Q: How does an antibody Fv grip a largely helical surface where greasy side chains, which favor burial, lie among charged ones, which need water or a partner? The target is a nuclease from Alphaproteobacteria, possibly a single domain of it.

Target sequence: MNLALALLAALSLTVTDGDTVRLGDERIRLIGVDTPEVRRPKCKAEKMLGDRATIYVKARLATAKDVQINRDGVDRYGRTLAHVVLDGEDLGKALIDAGLGMEYYGGRRGWKWC

Starting Fv: VH: EVQLQESGPSLVKPSQTLSLTCSVTGDSVTSGYWSWIRKFPGNKLEYMGYINFNGDTYYHPSLKSRISITRDTSKNQYYLQLNSVTTEDTATYYCASARSGVWGAGTTVTVSS VL: DIVLTQSPATLSVTPGDSVSLSCRASQSVFDLLHWYQQKSHESPRLLIKYASTRQSGIPSRFSGSGSGTDFTLSINSVETEDFGMYFCQQVFDLPYTFGGGTKLEIK

In silico complex, binder last:
């Protein structure tokens, strides 16, 4: 049995919002992307874009064949920092390419969703 | 290799319940999303719903009052139940894996007196 | 529901021709669009996932392009086994929906 297939068969991700997913109790923050807030949005446009980003991630996870989580650290809130790769494509990059997220590696944000 | 096979009756009378089984090999019904889709005469496809890894279900709004999707993880099977059928439910029914993109062979169900 | 409109409804060609099949969505589905082939008395076969990613085992003469609302399935040099129905499916928003299909038939 291929070890990578055994690990992928155990992965069942749920979605919190566009840049945050869960594997059971593990909260996973996507590296390299920021998406609009859905819980406390600053405006209607942020809420709408955040809802679309959340739907996009749910749809990608529902139809992905191969899911790989490349963990790289933990943030100060206890979330695992990771790249989530779906069928060979980084989910953070997919969000950015779709216009549902901005490139982000921490620090000051240079954009506004409103 | 993922394989899906539908089984159940080919003829059902109006007002009865249609019950179909999808038998899955090569993957586990406890992982990913497992769908039912039907193809009407005239080649129109309709996504009916799914059951996922958590046992959560989605049902097409037009079917929500009549449809149930369940699974038996020990048999690696999932099921479609469609209550109160009419002739408009005559179709070929497919089960499908969202993860692999693989569909079963399909089973044609005729609803007729 | 997101409506997918496929055109043309029927496409008559000679083996060796190159063809393009269109799928247009009533709203953006981003890249969340799949293409299927279905031959008579067979189940649908996934050709292209996520608009442009060819499924394992699908010949390289099949390719997909597009995003948002306009999508194309291209077949370079049609072979006799390619005749049949082609469907697009959006997997962005529930209920997931299918196009009405394009029949590819021999001229």
């Amino acid at each position: 049995m291929n070890l990578a297939l055994a690990l992928l068969a155990a992965l069942s991700l749920t979605v919190t919002d566009g840049d945050t997913v869960r594997l059971g109790d593990e909260r996973i923050r996507l590296i390299g992307v920021d998406t609009p807030e859905v819980r406390r949005p600053k405006c209607k446009a942020e809420k709408m874009l955040g809802d679309r980003a959340t739907i996009y991630v749910k749809a990608r996870l529902a139809t992905a064949k191969d899911v790989q989580i490349n963990r790289d650290g933990v943030d100060r809130y206890g979330r695992t920092l990771a790249h989530v790769v779906l069928d060979g494509e980084d989910l953070g990059k997919a969000l950015i390419d779709a216009g549902l997220g901005m490139e982000y590696y921490g620090g000051r944000r240079g954009w506004k969703w409103c | 290799e993922v394989q899906l096979q539908e089984s159940g009756p080919s003829l059902v009378k109006p007002s009865q319940t249609l019950s179909l089984t999808c038998s899955v090999t090569g993957d586990s019904v406890t992982s990913g999303y497992w769908s039912w889709i039907r193809k009407f005469p005239g080649n129109k496809l309709e996504y009916m719903g799914y059951i996922n890894f958590n046992g959560d279900t989605y049902y097409h709004p037009s079917l929500k009052s009549r449809i149930s999707i369940t699974r038996d993880t020990s048999k690696n099977q999932y099921y479609l139940q469609l209550n109160s059928v009419t002739t408009e439910d005559t179709a070929t029914y497919y089960c499908a894996s969202a993860r692999s993109g693989v569909w079963g062979a399909g089973t044609t169900v005729t609803v007729s007196s | 529901d997101i409506v997918l409109t496929q055109s043309p409804a029927t496409l008559s060609v000679t083996p060796g021709d190159s063809v393009s099949l269109s799928c247009r969505a009533s709203q953006s589905v981003f890249d969340l669009l799949h293409w299927y082939q279905q031959k008579s008395h067979e189940s649908p076969r996934l050709l292209i996932k996520y608009a442009s990613t060819r499924q394992s085992g699908i010949p390289s003469r099949f390719s997909g392009s597009g995003s948002g609302t306009d999508f194309t399935l291209s077949i370079n040099s049609v072979e006799t086994e390619d005749f049949g129905m082609y469907f697009c499916q959006q997997v962005f928003d529930l209920p997931y929906t299918f196009g009405g299909g394009t029949k590819l038939e021999i001229k």

A: The starting model mixes packing with polar bonds. Light Phe30, Leu32 and Phe92 cover the target's Ile55, Tyr56 and their surroundings, light Asp31 pairs with its Arg60, and light Tyr50 hydrogen-bonds to its Thr63. Heavy Tyr33 rests on its Ala62. Numbering is sequential along each chain, and residues not marked heavy or light are the target's. All structures and binding changes here are computed, with none confirmed by measurement.

Q: Is binding diminished in the heavy A98V + light F92L mutant?

A: No, it is predicted to be enhanced, and this becomes the current lead. Heavy Ala98 only grazes Ala62 and Thr63, whereas valine packs against Thr63. Light Leu92 keeps the phenylalanine's contact with Ile55. The larger heavy side chain may fill spare room, but either mutation could be responsible.

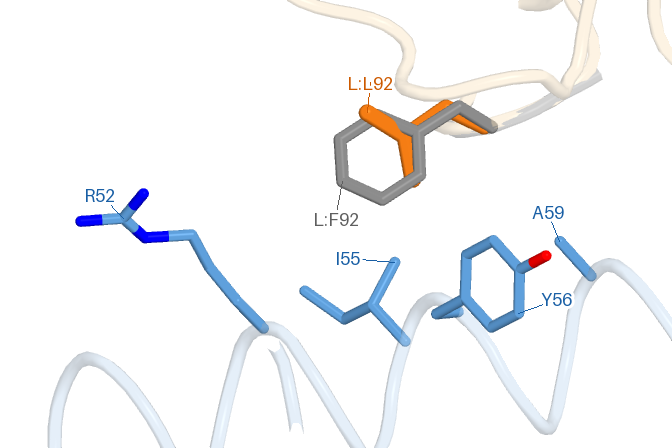
Light F92L near target Ile55 and Tyr56, with the old side chain gray, the new one orange and target residues blue. Each close-up shows one of several predicted models, with close polar atoms joined by dashes; the text goes by what most predictions agree on, which may be fewer bonds.

Q: Does light F30Y + L92G enhance binding?

A: No, it reduces predicted binding. Light Tyr30 keeps Tyr56, Ala98 and Leu100 but loses the phenylalanine's contact with Arg52, and light Gly92 has no side chain to cover Ile55. Light Leu32 picks up Ala59, apparently too little to offset the thinner packing.

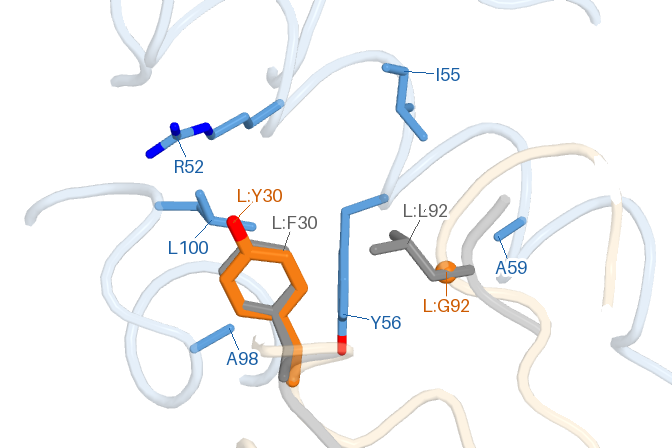
Light F30Y + L92G with target Arg52, Ile55, Tyr56 and Leu100.

Q: What would you expect from light L32I + L92Q?

A: Much weaker binding, probably, and no reliable bound model emerges. In the current lead, light Leu32 lies against Tyr56 and Arg60, and light Leu92 against Ile55. A polar amide may suit that isoleucine poorly, though this mutant cannot separate the two changes.

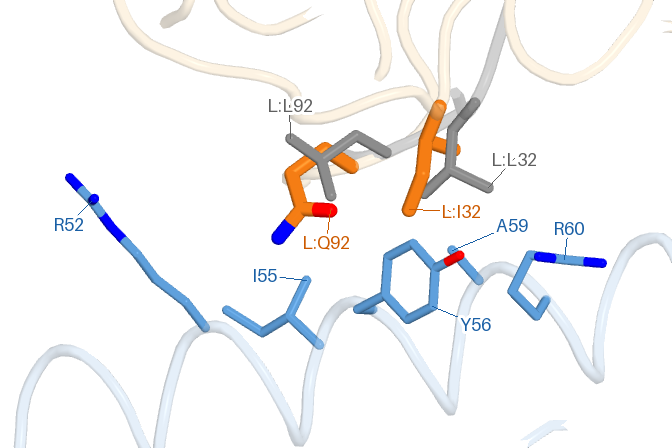
Light L32I + L92Q with target Ile55, Tyr56 and Arg60.

Q: Briefly, heavy Y33F + light F30L and binding?

A: The pair is predicted to impair it severely, leaving the complex unresolved. Heavy position 33, beside Ala62, gives up a hydroxyl. Light position 30 gives up the ring spanning Arg52, Tyr56, Ala98 and Leu100, a patch that leucine may be too small to cover.

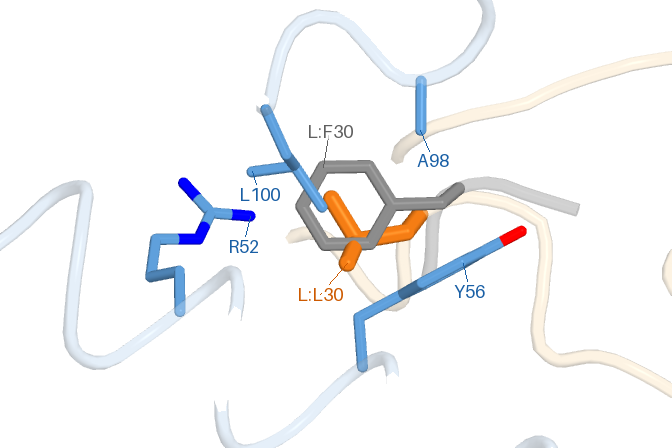
Light F30L with target Arg52, Tyr56, Ala98 and Leu100.

Q: What is the effect of light D31L + Y50R?

A: Negative, strongly so in the prediction, with no trustworthy placement. Light Asp31 hydrogen-bonds to Tyr56 and forms a salt bridge with Arg60, and leucine can do neither. Replacing light Tyr50, which lies on Arg60 and Thr63, with arginine also brings positive charge toward Arg60, plausibly causing repulsion.

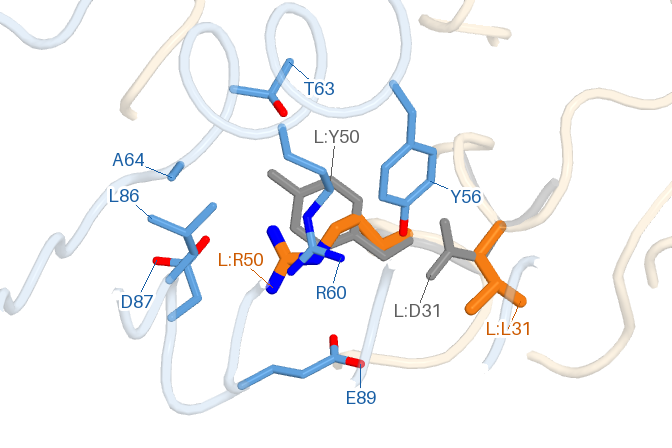
Light D31L + Y50R laid onto the earlier design's pose, with target Tyr56, Arg60 and Thr63.

Q: Should heavy N54E + light L32G keep, gain or lose binding?

A: It is likely to lose a great deal, and its binding mode is uncertain. Heavy Asn54 has no stable contact to give up. Suspicion therefore falls on light Gly32, which removes the side chain against Tyr56 and Arg60 and may loosen the loop.

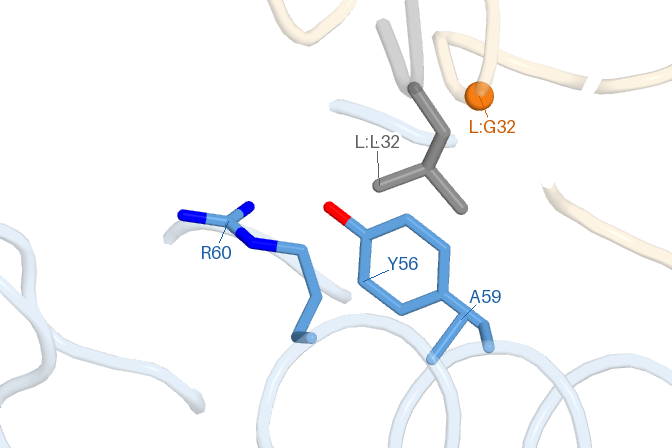
Light L32G with target Tyr56, Ala59 and Arg60.

Q: Does heavy V98L + light L32I diminish binding?

A: No, the prediction improves, and both mutations enter the current lead. Heavy Leu98 reaches Ala62 as well as Thr63. Light Ile32 adds Ala59 to Tyr56 and Arg60, and light Ser28 gains a backbone hydrogen bond to Arg52. Both aliphatic side chains seem to fit the helix more closely. This also makes light Gln92 the likelier culprit in the earlier pairing with isoleucine.

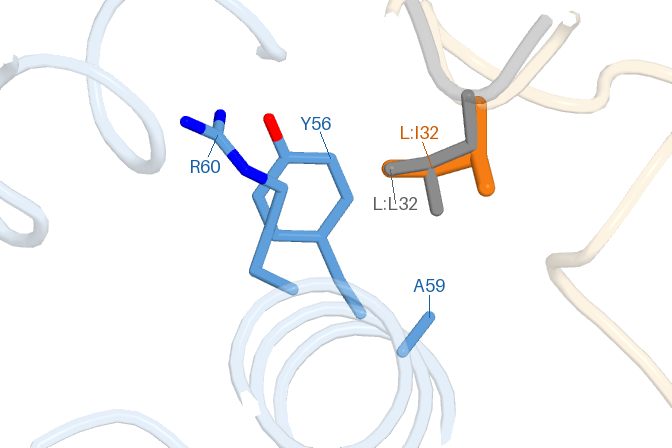
Light L32I with target Tyr56, Ala59 and Arg60.

Q: Is binding enhanced by heavy Y33F + light L92Y?

A: No, computed binding falls sharply. Heavy Phe33 still meets Ala62, and light Tyr92 meets Ile55 and Tyr56 as the leucine does. Light Ser28 loses its bond to Arg52, but the contacts hardly explain so large a drop.

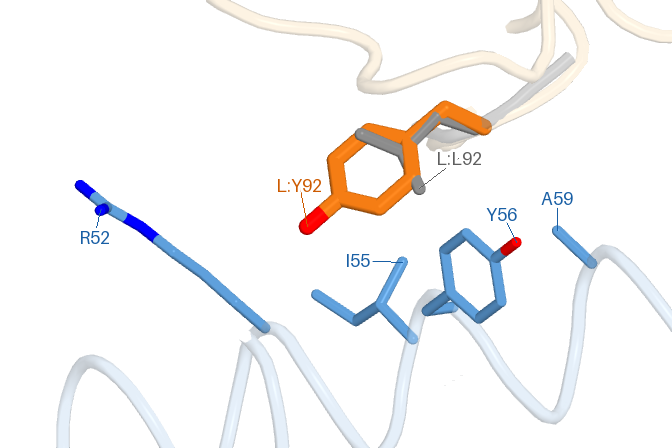
Light L92Y with target Arg52, Ile55 and Tyr56.

Q: What should we expect from light K49I + Y50G?

A: Expect weaker binding. Light Lys49, a framework residue, bonds to the Thr63 backbone, and light Tyr50 lies against Arg60 and Thr63. Neither replacement holds a lasting contact. Heavy Arg99 and light Val91 also slip off Thr63, and light Asp31 stops packing on Tyr56. A new hydrogen bond from light Gln55 to Lys65 seemingly cannot make up for this.

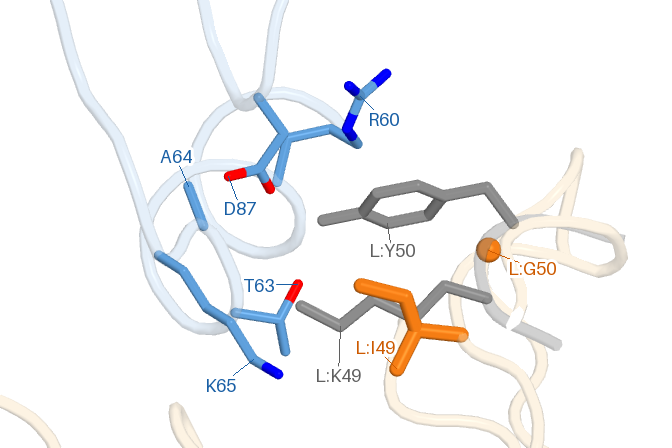
Light K49I + Y50G with target Arg60, Thr63 and Lys65.

Q: In short, heavy S31L + light Y50E?

A: Essentially no predicted effect, so the current lead stays. Heavy Leu31 extends the serine's contact with Leu11 to Leu8. Light Glu50 keeps a hydrogen bond to Thr63 and trades packing there for a salt bridge with Arg60. Heavy Arg99 moves from Thr63 to the Lys65 backbone, and light Lys49 pairs with Asp87. The cost of taking charges out of water may cancel these gains.

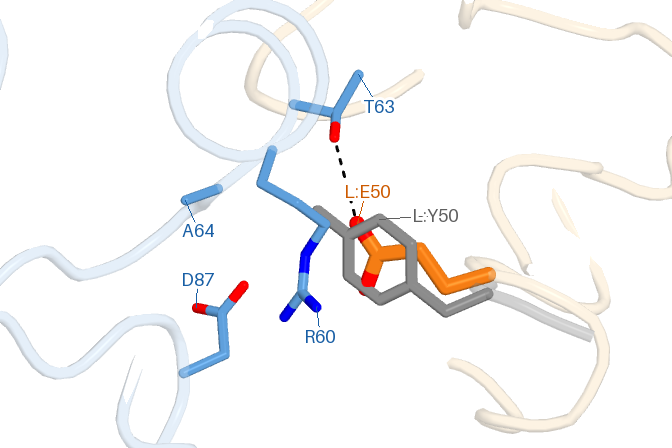
Light Y50E with target Arg60 and Thr63.

Q: What does light F30N + Y50F do to binding?

A: The predicted effect is negative, and large. Light Asn30 retains only Tyr56, abandoning Arg52, Ala98 and Leu100. Light Phe50 still covers Arg60 and Thr63 but cannot hydrogen-bond, and heavy Arg99 leaves Thr63. The uncovered hydrophobic patch is a plausible main cause.

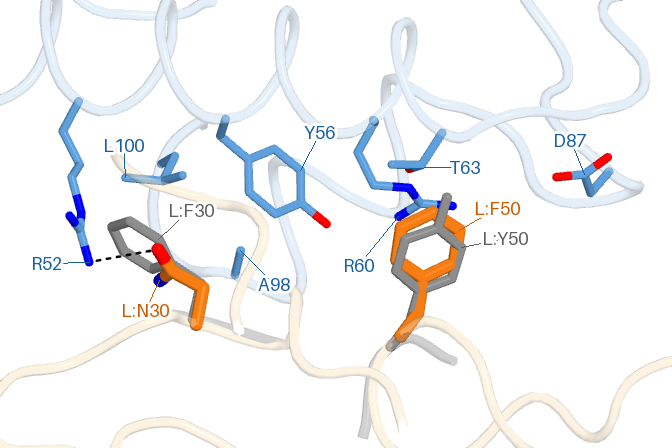
Light F30N + Y50F with target Tyr56, Arg60, Thr63 and Leu100.

Q: Is light F30N + D31Y expected to keep, gain or lose binding?

A: To lose it heavily, with no dependable model of the complex. The ring of light Phe30 goes, and so does the charge that pairs light Asp31 with Arg60. Removing neighboring anchors around Tyr56 may be more than the loop can bear.

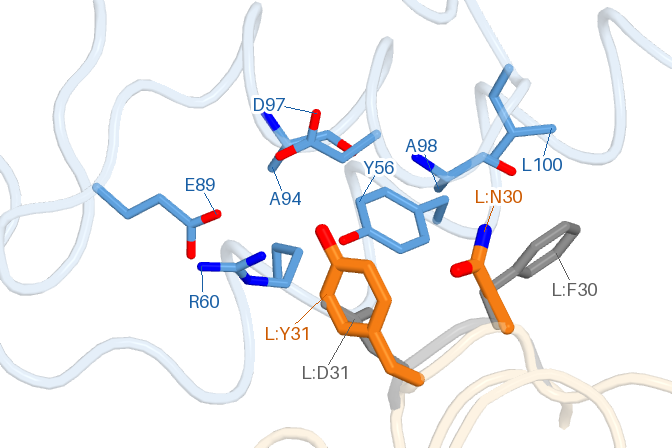
Light F30N + D31Y laid onto the earlier design's pose, with target Tyr56, Arg60 and Leu100.

Q: Is binding diminished by heavy R99L + light D93T?

A: Yes, greatly, according to a prediction that cannot settle on a bound arrangement. In the current lead, heavy Arg99 lies against Thr63, and light Asp93 just brushes Arg52 and Ile55. Both charges disappear, but these modest contacts leave the cause unclear.

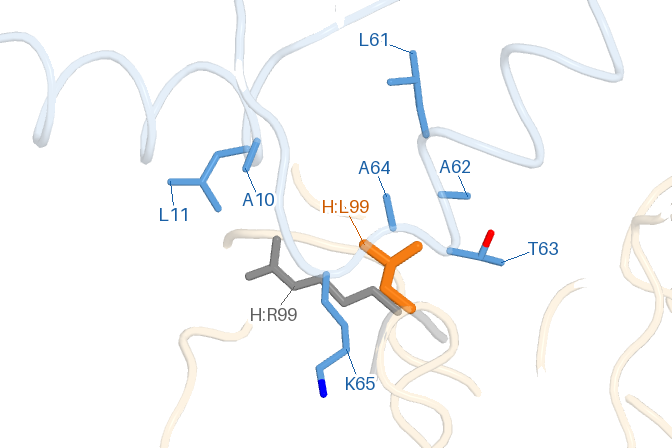
Heavy R99L laid onto the earlier design's pose, with target Leu11, Ala62, Thr63 and Lys65.

Q: Does heavy T30Y + light L92S enhance binding?

A: No, it markedly reduces modelled binding. Heavy position 30 makes no persistent contact either way. Light Ser92 swaps the leucine's packing on Ile55 and Tyr56 for a hydrogen bond to Arg52, while light Ser28 loses its own. Light Lys49 gains Asp87, yet polar bonds appear a poor substitute for that nonpolar cover.

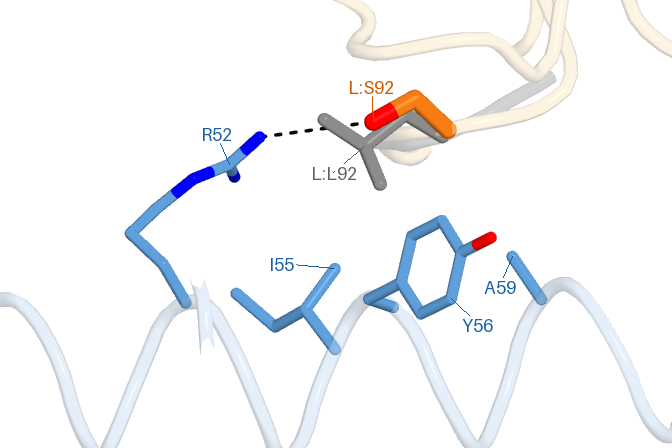
Light L92S with target Arg52, Ile55 and Tyr56.

Q: What would you expect with heavy Y33E + light F30Y?

A: Weaker binding, likely. Heavy Glu33 nearly loses touch with Ala62, whose methyl group offers nothing to a charge. Light Tyr30 again misses Arg52, as does light Ser28, although light Lys49 pairs with Asp87. Either mutation could contribute.

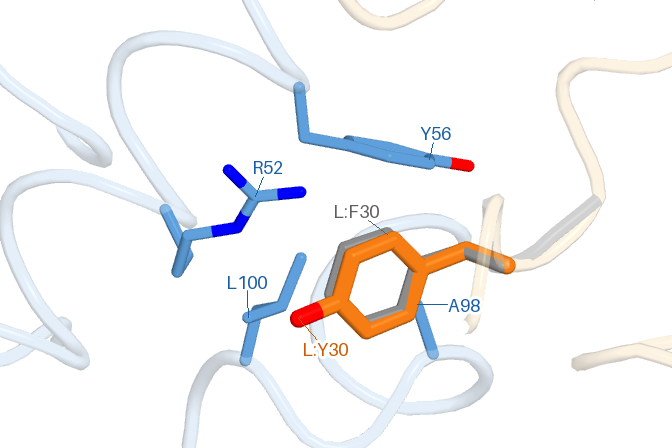
Light F30Y with target Arg52, Tyr56, Ala98 and Leu100.

Q: Briefly, heavy S31A + L98F?

A: It impairs predicted binding badly. Heavy Ala31 keeps Leu11, and heavy Phe98 keeps Ala62 and Thr63. Nearby, heavy Arg99 leaves Thr63, light Ser28 releases Arg52, and light Asp31 approaches the like-charged Glu89, despite new bonds from light Lys49 to Asp87 and light Tyr50 to the Ala64 backbone. The ring may be too bulky, nudging the whole interface.

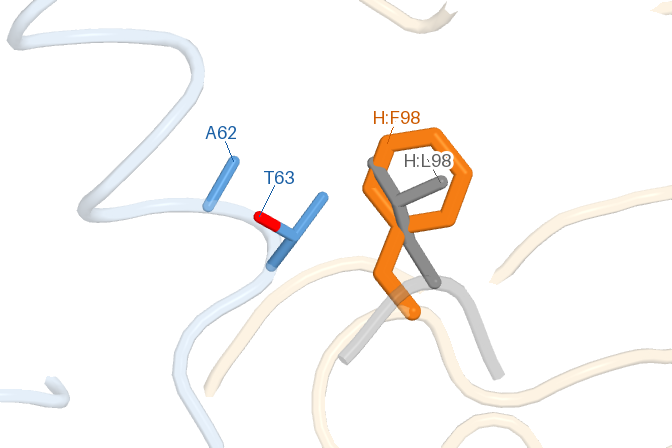
Heavy L98F with target Ala62 and Thr63.

Q: And the effect of light F30W + V91L?

A: Negative, as computed. Light Trp30 holds Arg52, Tyr56 and Leu100 but misses Ala98, while light Leu91 stays on Thr63 as valine does. Heavy Arg99 loses Thr63, light Ser28 loses Arg52, and light Lys49 gains Asp87. The extra bulk reaches nothing new, which suggests a poorer fit.

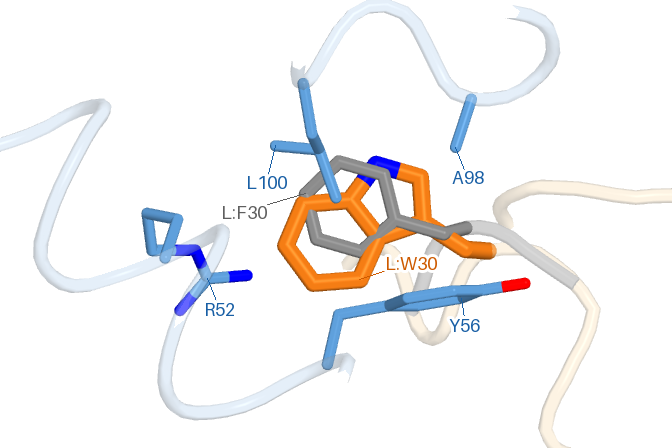
Light F30W with target Arg52, Tyr56, Ala98 and Leu100.

Q: Will light Y50V + V91P keep, gain or lose binding?

A: It is likely to gain, and becomes the current lead. Light Val50 keeps Arg60 but gives up the tyrosine's packing and hydrogen bond at Thr63. Light Pro91 stays against Thr63, now joined by light His34. Heavy Arg99 trades Thr63 for a backbone-to-backbone hydrogen bond with Ala62, light Lys49 pairs with Asp87, and light Ser28 lets go of Arg52. A smaller side chain and a stiffer loop may let the helix settle closer, though neither mutation is tested alone.

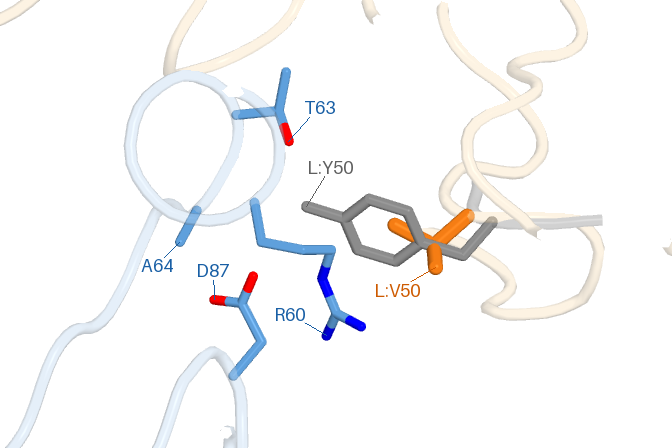
Light Y50V with target Arg60, Thr63 and Asp87.

Q: Which design is best overall?

A: That last mutant, carrying heavy A98L and light L32I + Y50V + V91P + F92L relative to the start. It is predicted to bind far better than the starting Fv, with a confidently modelled interface.

Final Fv: VH: EVQLQESGPSLVKPSQTLSLTCSVTGDSVTSGYWSWIRKFPGNKLEYMGYINFNGDTYYHPSLKSRISITRDTSKNQYYLQLNSVTTEDTATYYCASLRSGVWGAGTTVTVSS VL: DIVLTQSPATLSVTPGDSVSLSCRASQSVFDILHWYQQKSHESPRLLIKVASTRQSGIPSRFSGSGSGTDFTLSINSVETEDFGMYFCQQPLDLPYTFGGGTKLEIK

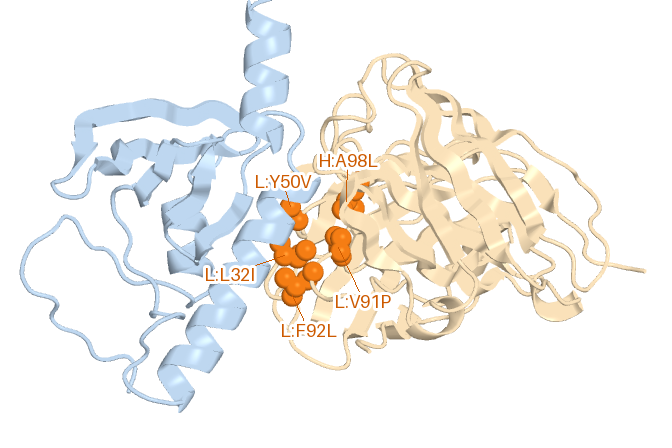
The whole final complex, target pale blue and binder pale orange, with side chains that differ from the start as orange spheres.

Q: What does this target want from a binder?

A: The predictions favor closely fitted nonpolar side chains along the helix from Arg52 to Thr63, although the paired mutations make each preference an inference. Light position 30 does best with phenylalanine across Tyr56, Ala98 and Leu100. Aliphatic residues suit the rest: light Leu92 on Ile55, light Ile32 on Tyr56, Ala59 and Arg60, and heavy Leu98 on Ala62 and Thr63. Compact light Val50 and Pro91 work together, and a hydrogen bond from light position 50 to Thr63 appears dispensable.

Around that core, the favored design pairs light Asp31 with Arg60, light Asp93 with Arg52 and light Lys49 with Asp87. It keeps heavy Tyr33 on Ala62, heavy Arg99 bonded to the target backbone, and heavy Phe53 against Ser12 and Thr14.

The predictions argue against glycine at light positions 32, 50 and 92, polar residues facing Ile55, and any of the tested replacements for light Phe30. They also discourage losing the acid beside Arg60, placing an arginine there, or crowding heavy position 98 with a ring.